Engineer: The target is a DUF3764 domain-containing protein from Rhodospirillales: MSLTAIITFEISNTYEEWEPGFYAAQPTARKAGIYDLAHGYDPENPNKCMVVVQAPSVEALQEFFNKNVEAVAASGHIIESTLISFYNV

The starting nanobody, numbered sequentially along its chain, is: QVQLQESGGGVVGPGGSLRLACAFSGRTDNLQPLAWFRQTPGEERDFVAAILVKLDVTSYGDFVEGRFTITRDNAKNTVNLQMNFLKPEDTADYYCAAIELYSDGSVYDYWGQGTQVTVSS

Predicted complex (target, then binder):
């Protein structure tokens, strides 16, 4: 395991509507070596969500997003609001 | 601090093309989404296109319908919007914008002053 990524973004729906789509993507993410460590929302701004994942590389995350961007957007994730930080572990 | 400057706007006929450029200066290391928005007077800004530089992913507003392409030129420190098959409905002020990682804002922090695109017969 080579890094942790902290990803924040806004959603166009509600957290309750977004979260099932996130869970549905986990088998595909695990095949790419990407594991959900935590996810949630800002209680003072419920449209702002956070995901923390473990990934083998930045490239693996880039490839996963590129291949799955339509599904990610369809879950409610507003792509243009996305911020990401990488931390070695 | 970051400064953004648009260029490339102008007047074209329907079906024409324009290429907009956004030049970034200052400390640009932490800019992540780089984007284009557009606005007509009295209306809200519409999302046009974005590139997530850390993920190398692009996103487009629905009205783009494959006609525009956002690209980044790291050597020139620019983000470009190639606009093809322009329609009168595309007439607007076009703005580039960016979010800086670790900013307190939840929306785009930096905006250019805009460049006018006019599509007229």
């Amino acid at each position: 395991m080579s890094l942790t990524a902290i990803i924040t973004f806004e959603i166009s729906n509600t957290y309750e509507e977004w979260e099932p789509g996130f869970y549905a993507a986990q088998p595909t993410a695990r095949k790419a070596g990407i594991y959900d460590l935590a996810h949630g929302y800002d209680p003072e701004n419920p449209n702002k969500c956070m995901v923390v994942v473990q990934a083998p590389s930045v490239e693996a995350l880039q490839e996963f997003f590129n291949k799955n961007v339509e599904a990610v957007a369809a879950s409610g994730h507003i792509i243009e609001s996305t911020l990401i930080s990488f931390y070695n572990v | 601090q970051v400064q953004l400057q648009e260029s490339g706007g102008g007047v074209v006929g329907p079906g024409g093309s324009l290429r907009l450029a956004c030049a970034f200066s200052g400390r640009t290391d932490n800019l992540q989404p780089l984007a284009w928005f557009r606005q007509t007077p009295g209306e809200e800004r519409d999302f046009v296109a974005a590139i997530l530089v850390k993920l190398d992913v692009t996103s487009y507003g629905d009205f783009v319908e494959g006609r525009f392409t956002i690209t980044r030129d790291n050597a020139k420190n620019t983000v470009n919007l190639q606009m093809n098959f322009l329609k009168p409905e595309d007439t607007a002020d076009y703005y580039c914008a960016a979010i800086e990682l670790y900013s307190d804002g939840s929306v785009y922090d930096y905006w250019g002053q805009g460049t006018q695109v006019t599509v007229s017969s």

Where does it sit?

Analyst: Its CDR2 meets the target's helical Gln62, Phe65, Asn66, Val69 and Ile79. CDR1 and CDR3 lie around target Glu80 and the strand carrying Leu83. Every structure and binding change here is a computational prediction, not an observation.

Engineer: How does changing aspartate 56 to glycine and glycine 105 to proline alter recognition?

Analyst: Predicted recognition improves. CDR2 position 56 still only grazes target Asn66, while Pro105 in CDR3 newly brushes target Leu83. Binder Lys54 gains contact with target Phe86, and binder Leu55 forms a backbone hydrogen bond to target Asn66. Glycine may let one loop settle while proline stiffens the other, though their effects cannot be separated. This becomes the parent, the design that further substitutions build on.

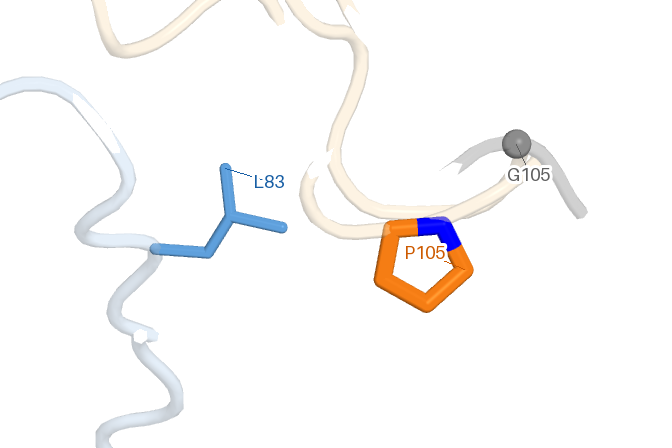
Glycine 105 to proline near target Leu83, with the old side chain gray, the new one orange and target residues blue. Throughout, dashed lines are the polar contacts of just the one model drawn; some don't hold up in repeat predictions, and the text doesn't count them.

Engineer: Would proline 33 to isoleucine, leucine 55 to phenylalanine and tyrosine 102 to arginine mature affinity?

Analyst: No, predicted affinity erodes sharply, and no reliable pose emerges. In the parent, CDR1 Pro33 rests on target Glu80, Leu55 nestles against target Gln62, Phe65 and Ile84, and CDR3 Tyr102 skims target Tyr87. A rigid ring might crowd Leu55's site, but any of the three could be responsible.

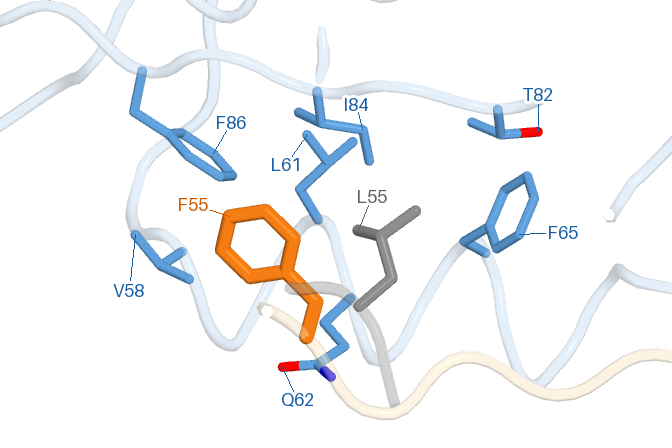
Leucine 55 to phenylalanine among target Gln62, Phe65 and Ile84.

Engineer: How does binding shift with leucine 55 to glutamine and serine 106 to arginine?

Analyst: It is predicted to shift far downward, leaving the placement uncertain. Glutamine brings a polar amide to a largely hydrophobic patch. In CDR3, arginine replaces a small residue touching target Glu10, and any charge attraction fails to rescue the design.

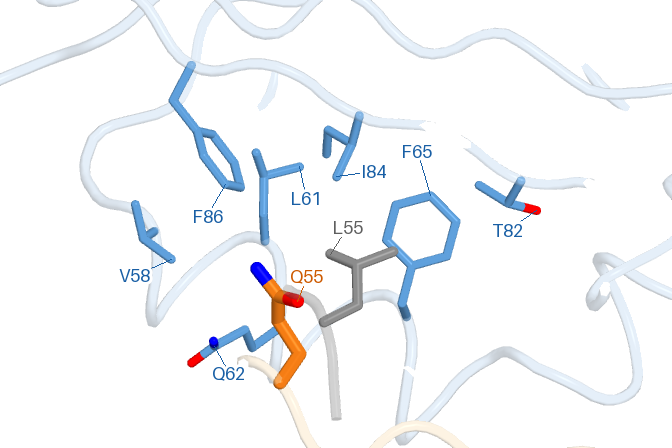
Leucine 55 to glutamine near target Gln62, Phe65 and Ile84.

Engineer: What do proline 33 to leucine and tyrosine 102 to lysine do to complex formation?

Analyst: It is predicted to be strongly disfavoured, with no dependable structure. Leucine may be too bulky beside target Glu80, or lysine may poorly replace the ring near target Tyr87.

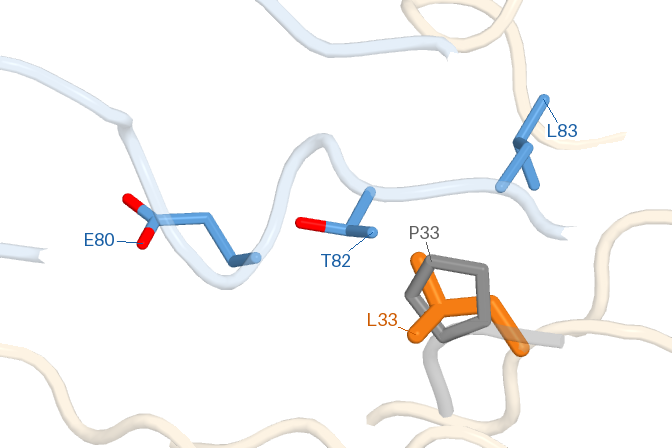
Proline 33 to leucine beside target Glu80, Thr82 and Leu83.

Engineer: Following leucine 52 to valine and tyrosine 108 to phenylalanine, how does the binder compare with the parent?

Analyst: It is expected to bind far worse, and its position is unresolved. Valine shortens a CDR2 side chain lying against target Ile79 and Thr82. Phenylalanine lacks the hydroxyl with which CDR3 Tyr108 can hydrogen-bond to the backbone of target Glu80.

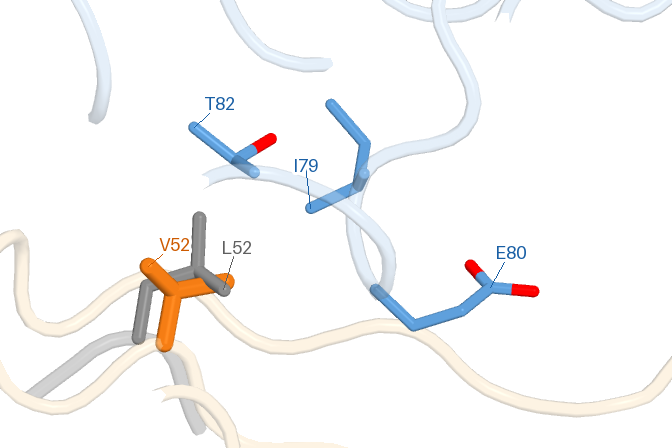
Leucine 52 to valine near target Ile79, Glu80 and Thr82.

Engineer: What happens to recognition with leucine 55 to glutamine, proline 105 to isoleucine and serine 106 to alanine?

Analyst: Modelled recognition worsens greatly, without a credible pose. Position 55 again turns polar, while CDR3 gives up proline's constraint near target Leu83 and serine's hydroxyl near target Glu10.

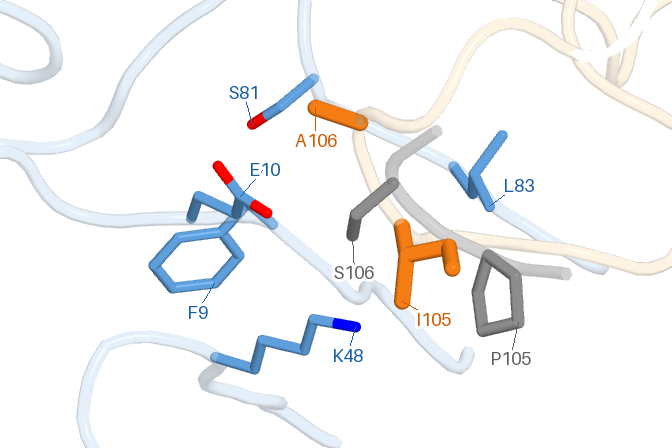
Proline 105 to isoleucine and serine 106 to alanine near target Glu10 and Leu83.

Engineer: Are leucine 52 to valine and glycine 56 to phenylalanine affinity-maturing?

Analyst: No, computed affinity falls, though a pose survives. Val52 still contacts target Ile79 and Thr82. Phe56 lies against target Gln62 rather than grazing Asn66, and binder Val57 loses its contact with that asparagine, so the ring may disturb the loop. Since Val52 permits a pose here, its earlier partner Phe108 looks more suspect. The parent stays unchanged.

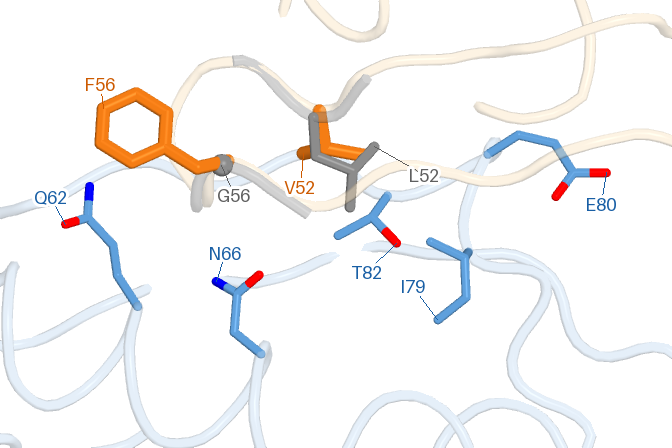
Leucine 52 to valine and glycine 56 to phenylalanine with target Gln62, Asn66, Ile79 and Thr82.

Engineer: Which way does binding move with glutamine 32 to leucine, valine 57 to serine and serine 106 to tyrosine?

Analyst: Steeply downward in the prediction, with no trustworthy arrangement. CDR1 Gln32 hydrogen-bonds to the backbone of target Ile84, which a leucine side chain cannot do. Serine offers less surface than valine to target Phe65 and Val69, and tyrosine adds bulk beside target Glu10.

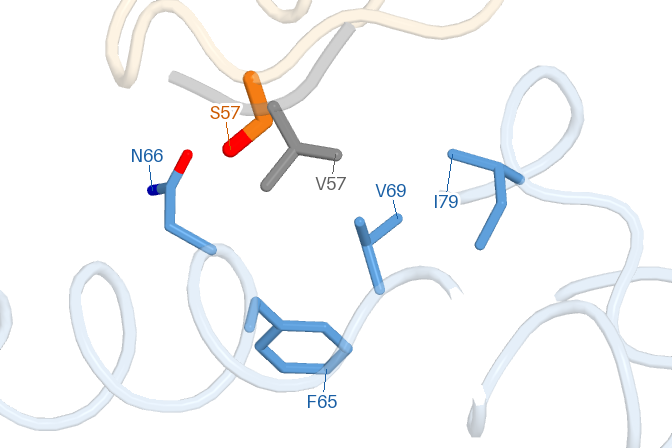
Valine 57 to serine facing target Phe65, Asn66 and Val69.

Engineer: Predict the effect of leucine 55 to phenylalanine and serine 106 to threonine on complex formation.

Analyst: It is predicted to be heavily disfavoured, and the docking is uncertain. Threonine keeps a hydroxyl near target Glu10, so suspicion falls more on the ring beside target Phe65, although threonine's extra methyl could also matter.

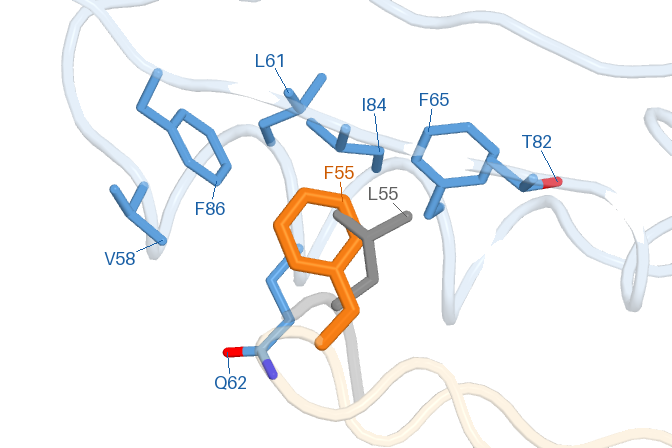
Leucine 55 to phenylalanine beside target Phe65, Ile84 and Phe86.

Engineer: How do glycine 56 to lysine and valine 57 to tryptophan compare with the parent?

Analyst: That design is expected to bind much worse and has no convincing pose. Lysine removes glycine's backbone freedom, and tryptophan may be too large for valine's place against target Phe65, Asn66 and Val69.

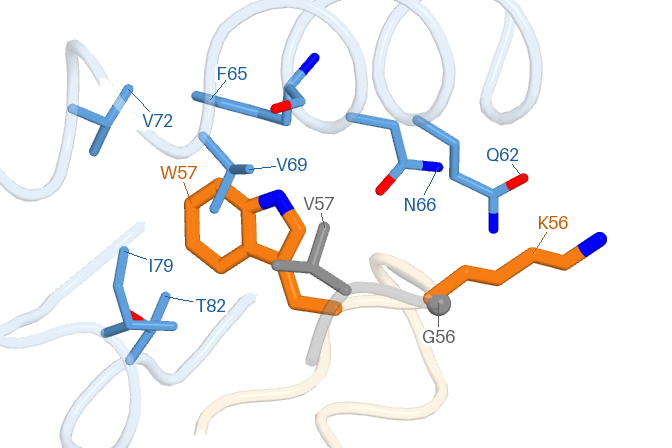
Glycine 56 to lysine and valine 57 to tryptophan near target Phe65, Asn66 and Val69.

Engineer: How is recognition affected by tyrosine 102 to isoleucine and tyrosine 108 to glutamine?

Analyst: Predicted recognition deteriorates badly, with the binding mode undefined. CDR3 loses both rings, near target Tyr87 and Glu80. Glutamine can form hydrogen bonds, but perhaps lacks Tyr108's reach and rigidity.

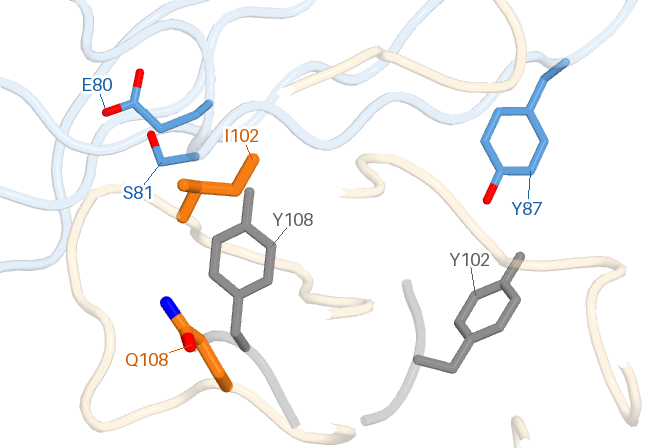
Tyrosine 102 to isoleucine and tyrosine 108 to glutamine with target Glu80, Ser81 and Tyr87.

Engineer: Does affinity mature with proline 33 to isoleucine, leucine 55 to phenylalanine and tyrosine 108 to lysine?

Analyst: No, modelled affinity drops severely, and no pose is reliable. The first two substitutions have already appeared in an unfavourable design. Lysine might seem suited to target Glu80, but Tyr108 bonds to that residue's backbone rather than its charged end.

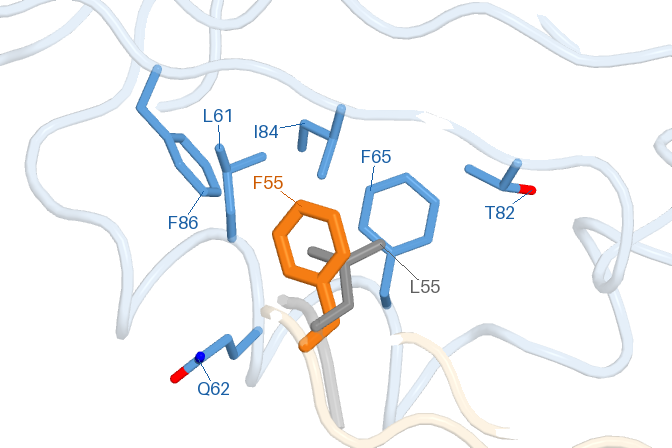
Leucine 55 to phenylalanine near target Leu61, Phe65 and Ile84.

Engineer: Does binding shift with alanine 50 to tyrosine and proline 105 to valine?

Analyst: It is predicted to shift far downward, without a settled placement. CDR2 Ala50 sits against target Glu80, possibly leaving no room for a ring. Valine also releases proline's hold on the CDR3 backbone.

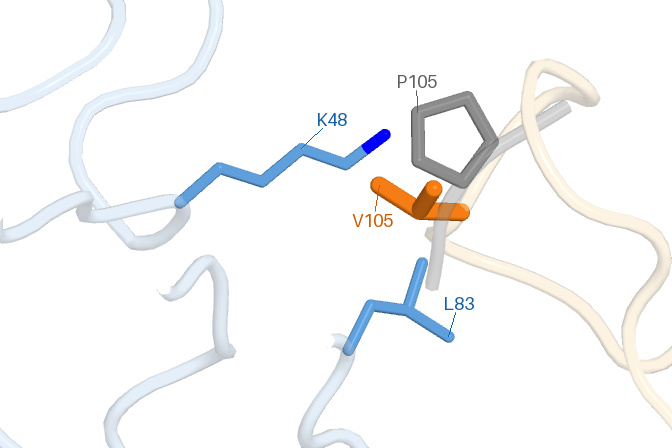
Proline 105 to valine near target Lys48 and Leu83.

Engineer: How does complex formation respond to leucine 52 to serine and lysine 54 to asparagine?

Analyst: The model strongly disfavours it and cannot place the binder securely. Both side chains shrink, probably uncovering target Ile79 and Thr82 at one position and Ile84 and Phe86 at the other. Lysine's long hydrocarbon stem can serve as packing surface.

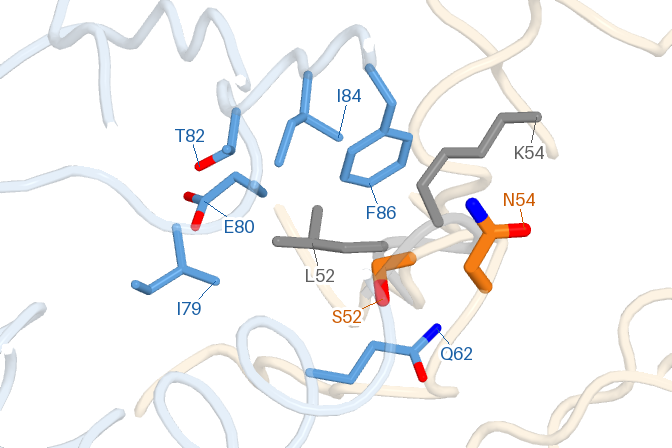
Leucine 52 to serine and lysine 54 to asparagine near target Ile79, Thr82, Ile84 and Phe86.

Engineer: Against the parent, how do leucine 52 to methionine and proline 105 to isoleucine fare?

Analyst: Expected binding is far worse, and the pose is doubtful. Methionine keeps a hydrophobic group by target Ile79, so the old contacts explain little. Each design replacing Pro105 has fared badly, though always with other substitutions present.

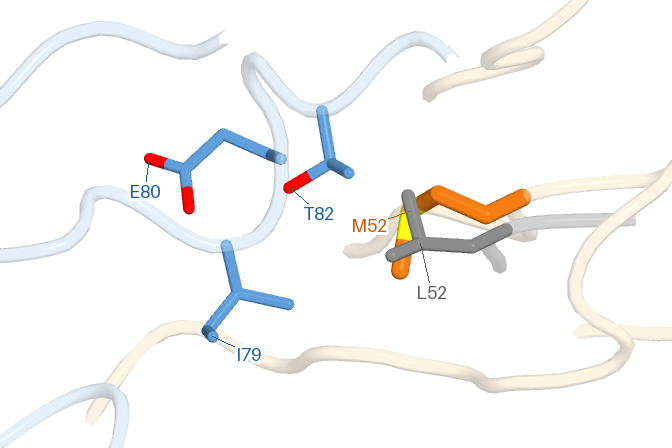
Leucine 52 to methionine beside target Ile79 and Thr82.

Engineer: How do proline 33 to valine and valine 57 to threonine alter recognition?

Analyst: Predicted recognition improves. Threonine, shaped like valine, keeps contact with target Phe65 and Val69 and adds a hydrogen bond to Asn66. That fit may be what serine and tryptophan lack. Val33 only brushes target Glu80, Thr82 and Leu83.

Elsewhere, binder Leu52 reaches target Glu80 and binder Ser106 hydrogen-bonds to target Glu10, although binder Asp104 brings a like charge close to that glutamate. Binder Gln32 and Ile99 loosen their packing on target Ile84 and Leu83 respectively, and Tyr108 loses its hydrogen bond, so that bond appears dispensable here. Both substitutions enter the parent, with neither credited alone.

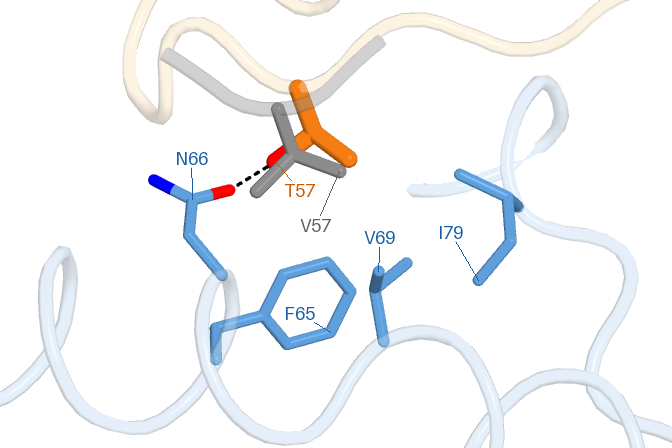
Valine 57 to threonine against target Phe65, Asn66 and Val69.

Engineer: Would isoleucine 99 to leucine, serine 103 to glycine and valine 107 to asparagine be affinity-maturing?

Analyst: Yes, predicted affinity matures. All three lie in CDR3. Leu99 rests firmly on target Leu83, which isoleucine only grazes in the parent, perhaps because leucine branches farther out. Gly103 remains marginal to that residue, and position 107 makes no lasting target contact either way.

Binder Tyr108 regains its hydrogen bond, and binder Pro105 trades target Leu83 for Glu10. Binder Leu52 and Leu55 lose contact with target Glu80 and Ile84 respectively. The loop may be resettling as a whole, and all three substitutions are kept.

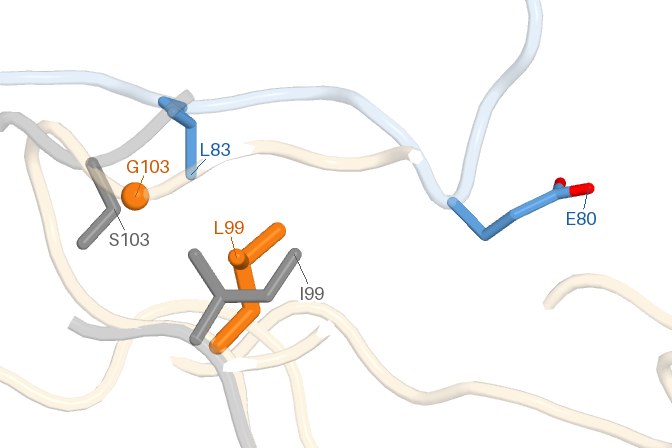
Isoleucine 99 to leucine and serine 103 to glycine near target Glu80 and Leu83.

Engineer: Which design is best overall?

Analyst: This last one, with a confident modelled interface and far better predicted binding than the start: QVQLQESGGGVVGPGGSLRLACAFSGRTDNLQVLAWFRQTPGEERDFVAAILVKLGTTSYGDFVEGRFTITRDNAKNTVNLQMNFLKPEDTADYYCAALELYGDPSNYDYWGQGTQVTVSS

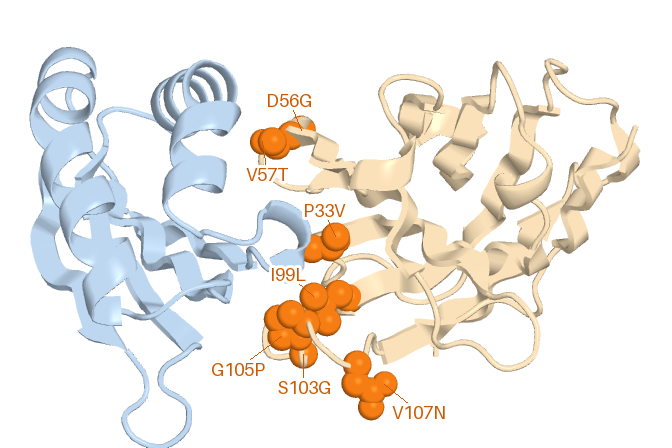
The final complex, target pale blue and binder pale orange, with side chains differing from the start as orange spheres.

Engineer: What does this target want from a binder?

Analyst: The predictions favour aliphatic packing from binder Leu52 on target Ile79 and Thr82, Leu55 on Phe65, and Leu99 on Leu83. Binder Lys54 supplies a long stem for target Ile84 and Phe86, and Thr57 combines compact packing with a hydroxyl for target Asn66.

Binder Gln32 and Tyr108 offer hydrogen bonds to the target's backbone, while framework Phe47, small Ala50 and polar Ser59 surround target Glu80. Glycine at 56 and proline at 105 appear to suit the loops.

The predictions discourage rings at binder positions 50 and 55 through 57, glutamine at 55, shrinking 52 and 54, and replacing Tyr108. Because every design combines substitutions, these are patterns rather than verdicts on single residues.